Side-chain swaps in a minibinder for a universal stress protein

The target is a universal stress protein from Pseudomonadota.

Target sequence: MFKHLLLPTDGSSPSEVVNRKALQFAKEQQARVTAIHVVPTFHTLTYRTTMLEDTREEFVAECKAQASKFLTEVERAAQEIGVPCRSLMVTHDHPYEAINDTAAQSGCDLIVMASHGRRGLKGLLLGSETQKVLTHASVPVLVLR

Starting minibinder: GKLTVSVFESPDTGEEVTRVTYESDDGNKVIRDVRGAYTPIEIEKTDYPRRARNLMRSFQKLQ

Structure prediction before any mutation:
């Protein structure tokens, strides 16, 4: 029996399907859910691309707006299903570190992830982020197709 | 479902890691990495396989 699920989301279609399945499972387990979206730091983005200083605030604001949209959708689905849910937006260069740190700090006992995110092949291989989460996780990972 | 036990060396740390994977017929997986090299017999003596099967069974009831 699980009590607290961590649900990383990147806003992709595979992630949205996984979100609803995870929320229904949490309801059946009488568990709470923490949804997390990881936003990269600005200096990491600037290092890889050229960007004017006066557009930095606009880019950061757009990333945060997208993150808020993804997390609001999870919260809305959780409310519809009847699952206690809180959302976190975490700024970090490495999503797997943020995910695993959040699981430990929040006392999550299960991580639920899709096989692939925005760039992955459908269901054939574990995505690179899922692999990194597994290597550093202290809890089981449920990987859904 | 199928239980798989794999041992590999972590590319980040060089440590041996045992990956225990329980896969359902429809391709969903419960995965746990454990530091160290363990045989399938050693893993089967733990509660990891039972917990993984129970998790997947509970999840599949929602289908």

Every structure and outcome here is a computed prediction, and none rests on a binding measurement.

1. What does Leu62Lys do near the end of the binder's second helix? It ranks worse than the starting design, which remains the running best. The leucine rests against Gln24, Phe25 and Glu28 on a target helix, whereas the lysine variant cannot be placed reliably. A positive charge might seem a good match for Glu28, but keeping a nonpolar side chain beside the Phe25 ring probably matters more.

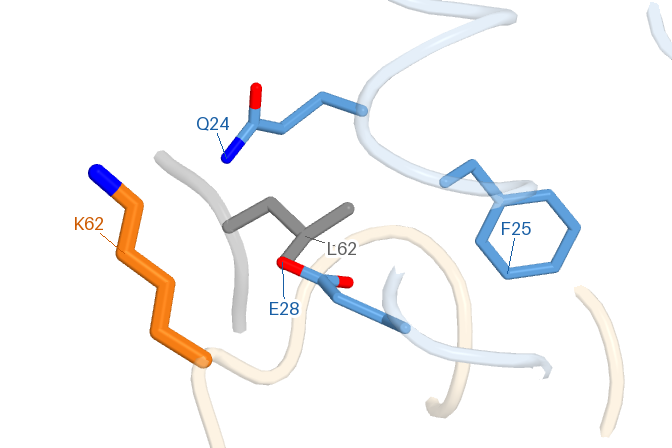
Leu62Lys beside target Gln24, Phe25 and Glu28, with the old side chain in gray, the new one in orange and the target's residues in blue. Each close-up shows one of several predicted models, with close polar atoms joined by dashes; only those that persist from model to model count as bonds in the text.

2. What happens when Arg32Gly removes a side chain from the binder's third strand? The swap is predicted to be tolerated, ranking about the same, and is not kept. Arg32 lies against target Pro140, while glycine makes no lasting contact with the target. The arginine's contact therefore seems to contribute little, even though it sits in the interface.

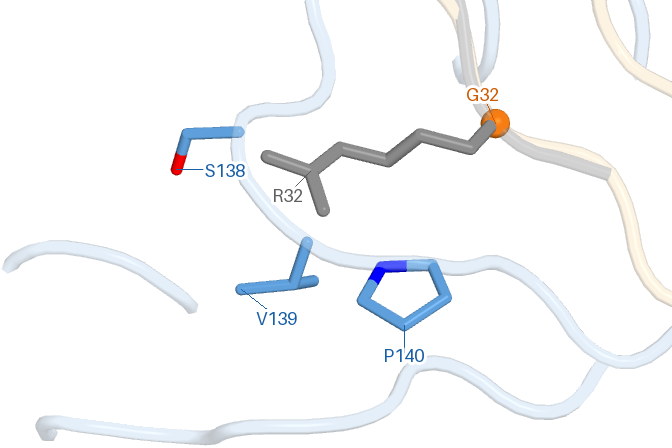
Arg32Gly with target Ser138, Val139 and Pro140.

3. How does the binder fare with Phe59Lys in its second helix? It is expected to be a much weaker binder, so Phe59 stays. The ring nestles among target Lys21, Phe25 and Leu144, and with lysine the model gives no trustworthy arrangement of the complex. A likely reason is the cost of taking a charge out of water and placing it on a largely nonpolar patch, close to another lysine.

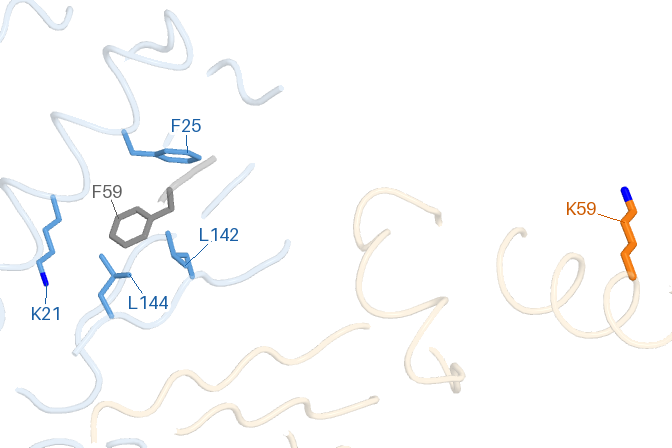
Phe59Lys laid onto the earlier design's pose, with target Lys21, Phe25, Leu142 and Leu144.

4. What comes of Lys29Leu, in the binder's third strand? The predicted effect is positive, and this variant becomes the running best. Lys29 meets the target through a hydrogen bond between its backbone and that of target Val143. Leucine keeps this bond and also settles against the valine. The gain plausibly comes from adding hydrophobic contact where the two strands already pair.

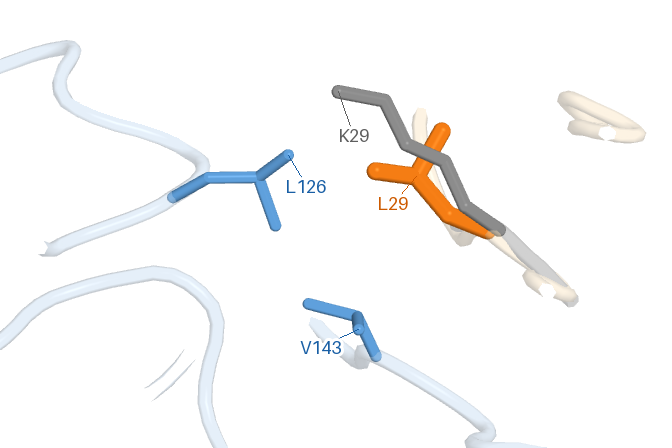
Lys29Leu next to target Leu126 and Val143.

5. Does Arg32Lys, which trades one positive side chain for another, make a difference? The design ranks about level with the running best, and Arg32 is retained. In this background the arginine touches target Val139, while lysine touches neighboring Pro140. Elsewhere, binder Ser58 loses contact with target Phe25. Together with the glycine result, this suggests that little depends on the side chain at position 32.

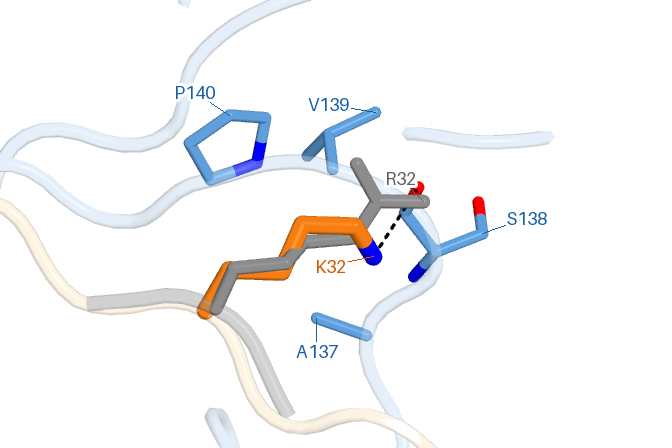
Arg32Lys alongside target Ala137, Ser138, Val139 and Pro140.

6. What is the effect of Glu42Asp in the binder's first helix? The modelled interaction is essentially unchanged, and the swap is left behind. Neither residue has a steady contact with the target. Aspartate keeps the negative charge on a side chain one carbon shorter, a modest change that the interface apparently does not feel.

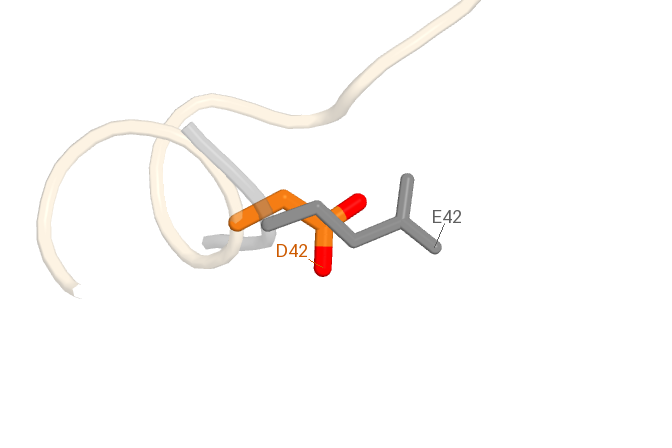
Glu42Asp, with no target residue near enough to be drawn.

7. Where does Leu29Asn leave the design? It ranks far worse, and the running best keeps Leu29. The leucine offers target Val143 both a backbone hydrogen bond and a nonpolar surface, but the asparagine variant's placement is too uncertain to read contacts from. Since the two side chains are similar in size, polarity is a likely cause, perhaps along with asparagine's low preference for strands.

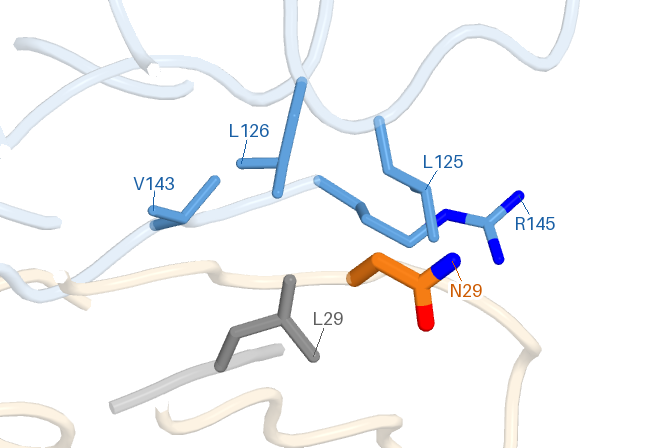
Leu29Asn overlaid on the earlier design's pose, with target Leu125, Leu126, Val143 and Arg145.

8. How does Ile31Thr play out, further along the binder's third strand? The swap is predicted to be severely damaging and is dropped. Ile31 presses against target Leu126 and Leu134, and its backbone hydrogen-bonds to that of target Val141. Threonine preserves the bond and the Leu134 contact but no longer reaches Leu126. It also brings a hydroxyl group into hydrophobic surroundings, which may cost more than the shorter reach does.

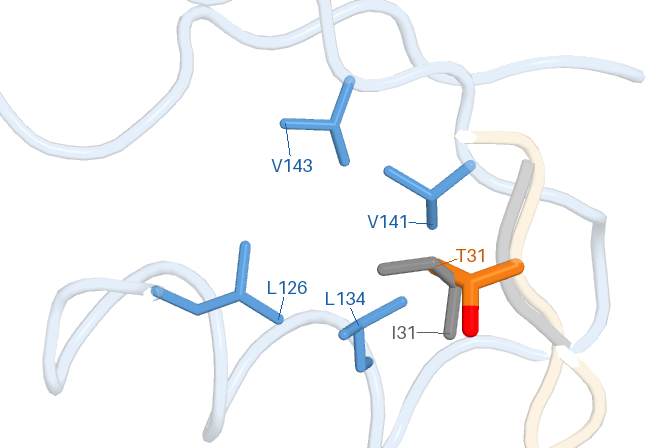
Ile31Thr among target Leu126, Leu134, Val141 and Val143.

9. What does Phe59Lys do now that the binder carries Leu29? The predicted effect is again strongly negative, and the running best stands. The ring's contacts with target Lys21, Phe25 and Leu144 give way to a lysine that only grazes Glu28. Binder Tyr48 and Arg51 now meet target Pro140 and Phe2, respectively, while binder Ser58 trades target Phe25 for Glu28 and binder Leu62 loses Glu28. These changes suggest that the binder shifts when it lacks a hydrophobic anchor here.

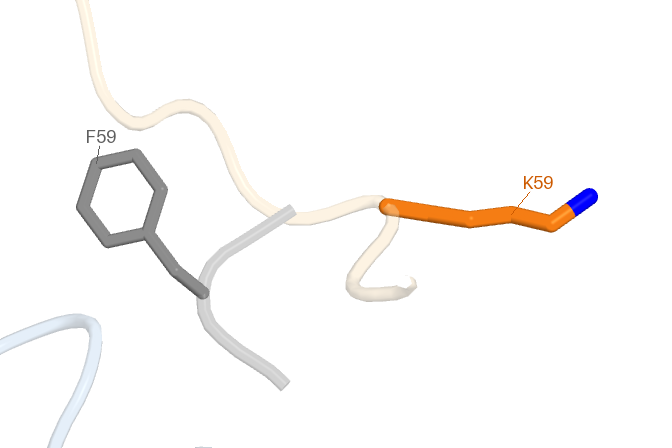
Phe59Lys with the old binder laid onto the new pose, where no target residue is close enough to be drawn.

10. What follows from Asp33Asn in the binder's third strand? The modelled interaction gets stronger, and the swap joins Leu29 in the running best. Aspartate simply leans on target Leu134, whereas asparagine hydrogen-bonds to the backbone of Leu134 and Ala137. An amide can donate hydrogen bonds to backbone carbonyls and a charged carboxylate cannot, which may explain the gain. Binder Pro11 also comes to rest on target Thr135 and His136, and binder Arg19 moves its hydrogen bond from target Gln131 to Thr135. Meanwhile, binder Ile31 and Leu55 lose touch with target Leu126 and Leu110, respectively.

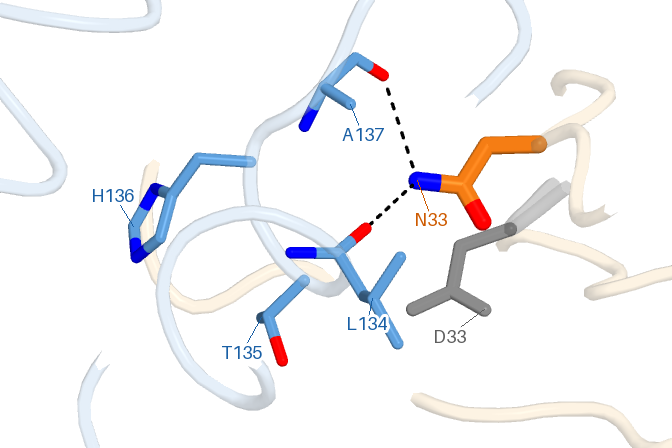
Asp33Asn with target Leu134, Thr135, His136 and Ala137.

11. How does the design respond to Phe59Asn? It ranks far below the running best, so phenylalanine remains. The binder's ring now touches target Lys21, Phe25, Leu142 and Leu144, and no dependable pose emerges with asparagine. Because asparagine is neutral, charge alone cannot account for the losses at this position. The shared problem is more likely a polar group standing in for a sizeable nonpolar surface.

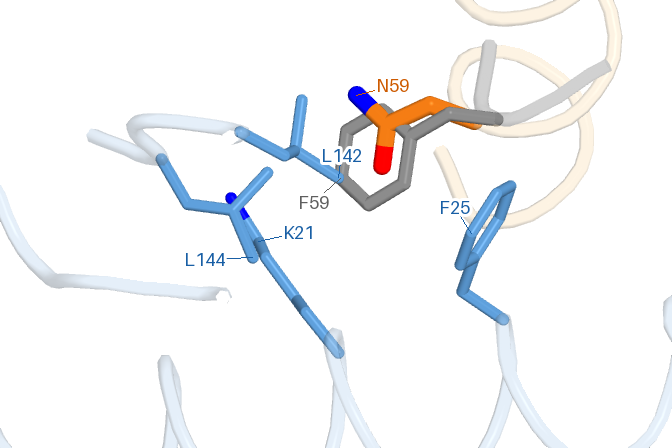
Phe59Asn beside target Lys21, Phe25, Leu142 and Leu144.

12. What about Ser58Asn, one residue earlier in the same helix? The predicted effect is neutral, and Ser58 stays. Serine only brushes target Phe25, Glu28 and Gln29, and asparagine makes similarly faint contact with Phe25 and Gln29. The position appears to lie on the rim of the interface, where either small polar residue will do.

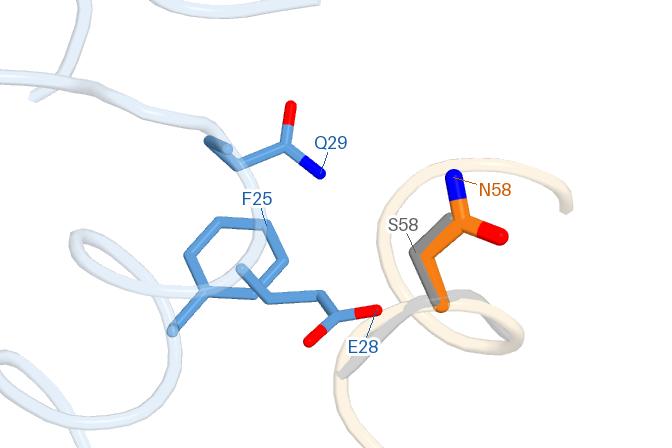
Ser58Asn near target Phe25, Glu28 and Gln29.

13. What does reversing a charge with Glu15Lys do in the binder's second strand? This variant is expected to be a weaker binder and is set aside. Neither side chain holds a contact with the target, and the one change elsewhere is that binder Arg19 comes up against target Leu134. The contacts do not explain this result.

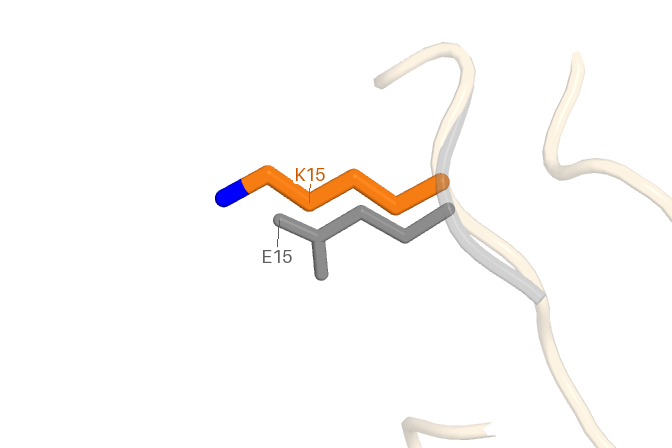
Glu15Lys, with no target residue within drawing range.

14. How does Leu29Met compare with the running best? It ranks about the same, and leucine is kept. Both residues touch target Val143 and form the backbone hydrogen bond with it, but methionine reaches target Leu124 in place of Leu126. Binder Leu62 also picks up target Gln24. Position 29 seems to call for hydrophobic character more than for one exact shape.

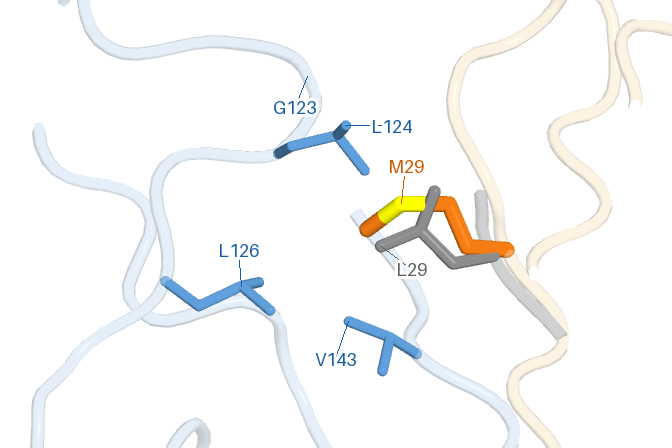
Leu29Met with target Gly123, Leu124, Leu126 and Val143.

15. What happens when Ile31Val shortens a side chain in the binder's third strand? The swap is predicted to be advantageous and is carried forward with Leu29 and Asn33. Valine keeps the contact with target Leu134 and the backbone bond to Val141, while giving up isoleucine's contact with Val143. No new contact explains the gain, though a smaller residue may let the strands sit together more comfortably. Valine is also nearly the same shape as threonine, which points to polarity as the trouble in round 8, although the backgrounds differ.

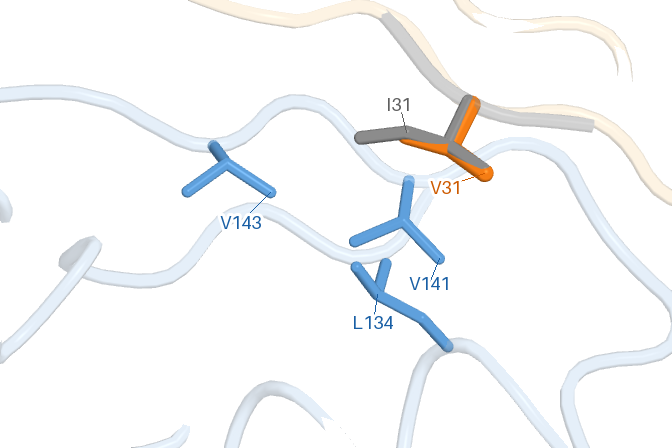
Ile31Val next to target Leu134, Val141 and Val143.

16. And what does Val31Trp do at the same spot? The modelled interaction gets much weaker, so the running best holds on to Val31. Valine fits against target Leu134 while its backbone pairs with target Val141, but the tryptophan variant finds no convincing placement. Its double ring is probably too bulky for this space, however well its hydrophobic surface might suit the neighbors.

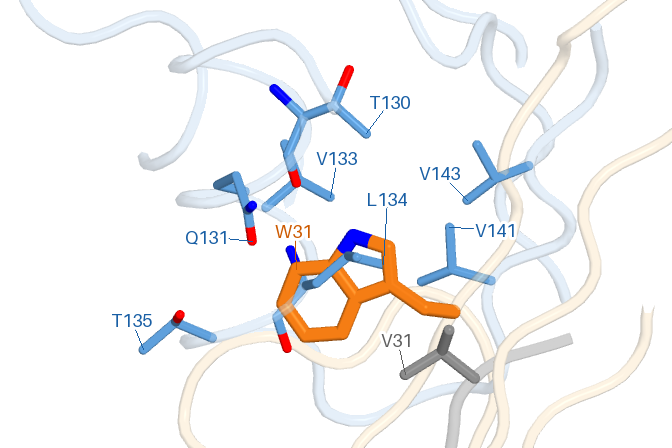
Val31Trp laid onto the earlier design's pose, with target residues including Gln131, Leu134, Val141 and Val143.

17. What is the outcome of Phe59Ile in the binder's second helix? The swap is predicted to be tolerated, with no real change in rank, and is not adopted. Isoleucine keeps the contacts with target Phe25, Leu142 and Leu144 but misses Lys21. Nearby, binder Ser58 settles against target Phe25, and binder Leu62 exchanges target Glu28 for Gln24. An aromatic ring thus seems optional as long as the nonpolar patch is covered.

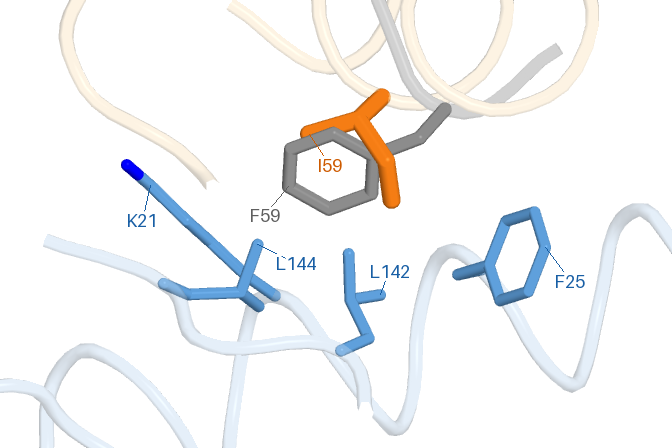
Phe59Ile among target Lys21, Phe25, Leu142 and Leu144.

18. How does Ser10Asp, in the binder's first strand, turn out? The predicted effect is negative, and Ser10 remains. Neither residue engages the target steadily, but nearby binder Asp12 stops resting against target His136, while binder Asn33 gains a hydrogen bond to the backbone of target Thr135. One possibility is that another negative charge so close to Asp12 disturbs the binder loop that carries it.

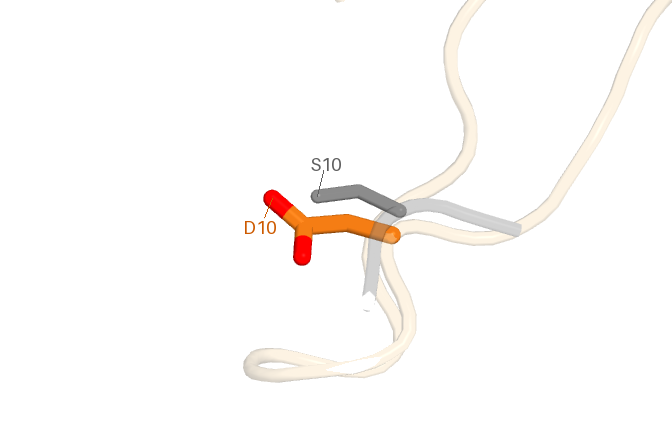
Ser10Asp, with no target residue close enough to appear.

19. What does adding a hydroxyl group through Phe59Tyr change? The variant is expected to bind about as well as the running best, which stays as it is. Tyrosine lies against target Lys21, Phe25 and Leu144 but not Leu142, and binder Asn33 gains a hydrogen bond to the backbone of target Thr135. The ring presumably still supplies the nonpolar surface, with the hydroxyl bringing no net benefit.

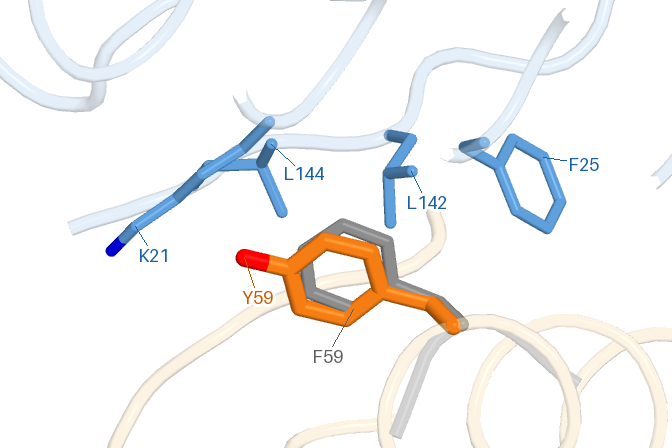
Phe59Tyr with target Lys21, Phe25, Leu142 and Leu144.

The best design overall is the one from round 15, which carries Lys29Leu, Ile31Val and Asp33Asn, all in the third strand. It ranks far better than the start, and its interface is predicted with confidence.

Final sequence: GKLTVSVFESPDTGEEVTRVTYESDDGNLVVRNVRGAYTPIEIEKTDYPRRARNLMRSFQKLQ

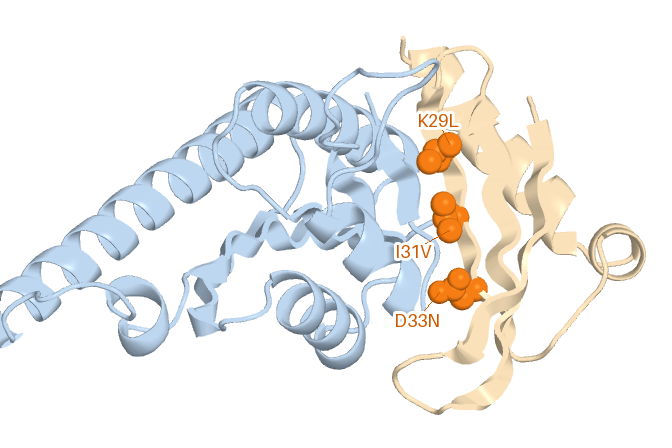
The whole final complex, with the target in pale blue, the binder in pale orange and the side chains that differ from the start as orange spheres.

So what does this target want from a binder? The predictions favor a strand that pairs, backbone to backbone, with target Val141 and Val143. Along it, binder position 29 does best with a hydrophobic residue such as leucine or methionine, and position 31 with a compact nonpolar one, valine ahead of isoleucine, against target Leu134. At position 33 they prefer asparagine, which hydrogen-bonds to the target's backbone, over aspartate.

They also favor a helix that covers the nonpolar patch around target Phe25, Leu142 and Leu144. Phenylalanine, isoleucine and tyrosine serve about equally at binder position 59, flanked by Leu62 and by Leu55, which is not varied here. Binder Phe8, Pro11, Asp12 and Arg19 extend the interface around target Thr135 and His136, and binder Asn28 meets target Leu144 and Arg145, though no swap tests these residues directly.

Binder positions 32, 42 and 58 are indifferent to the swaps tried. The predictions argue against lysine or asparagine at 29 and 59, lysine at 62, and polar threonine or bulky tryptophan at 31. They also disfavor aspartate at 10 and lysine at 15, so a change of charge deserves care even where the side chain does not touch the target.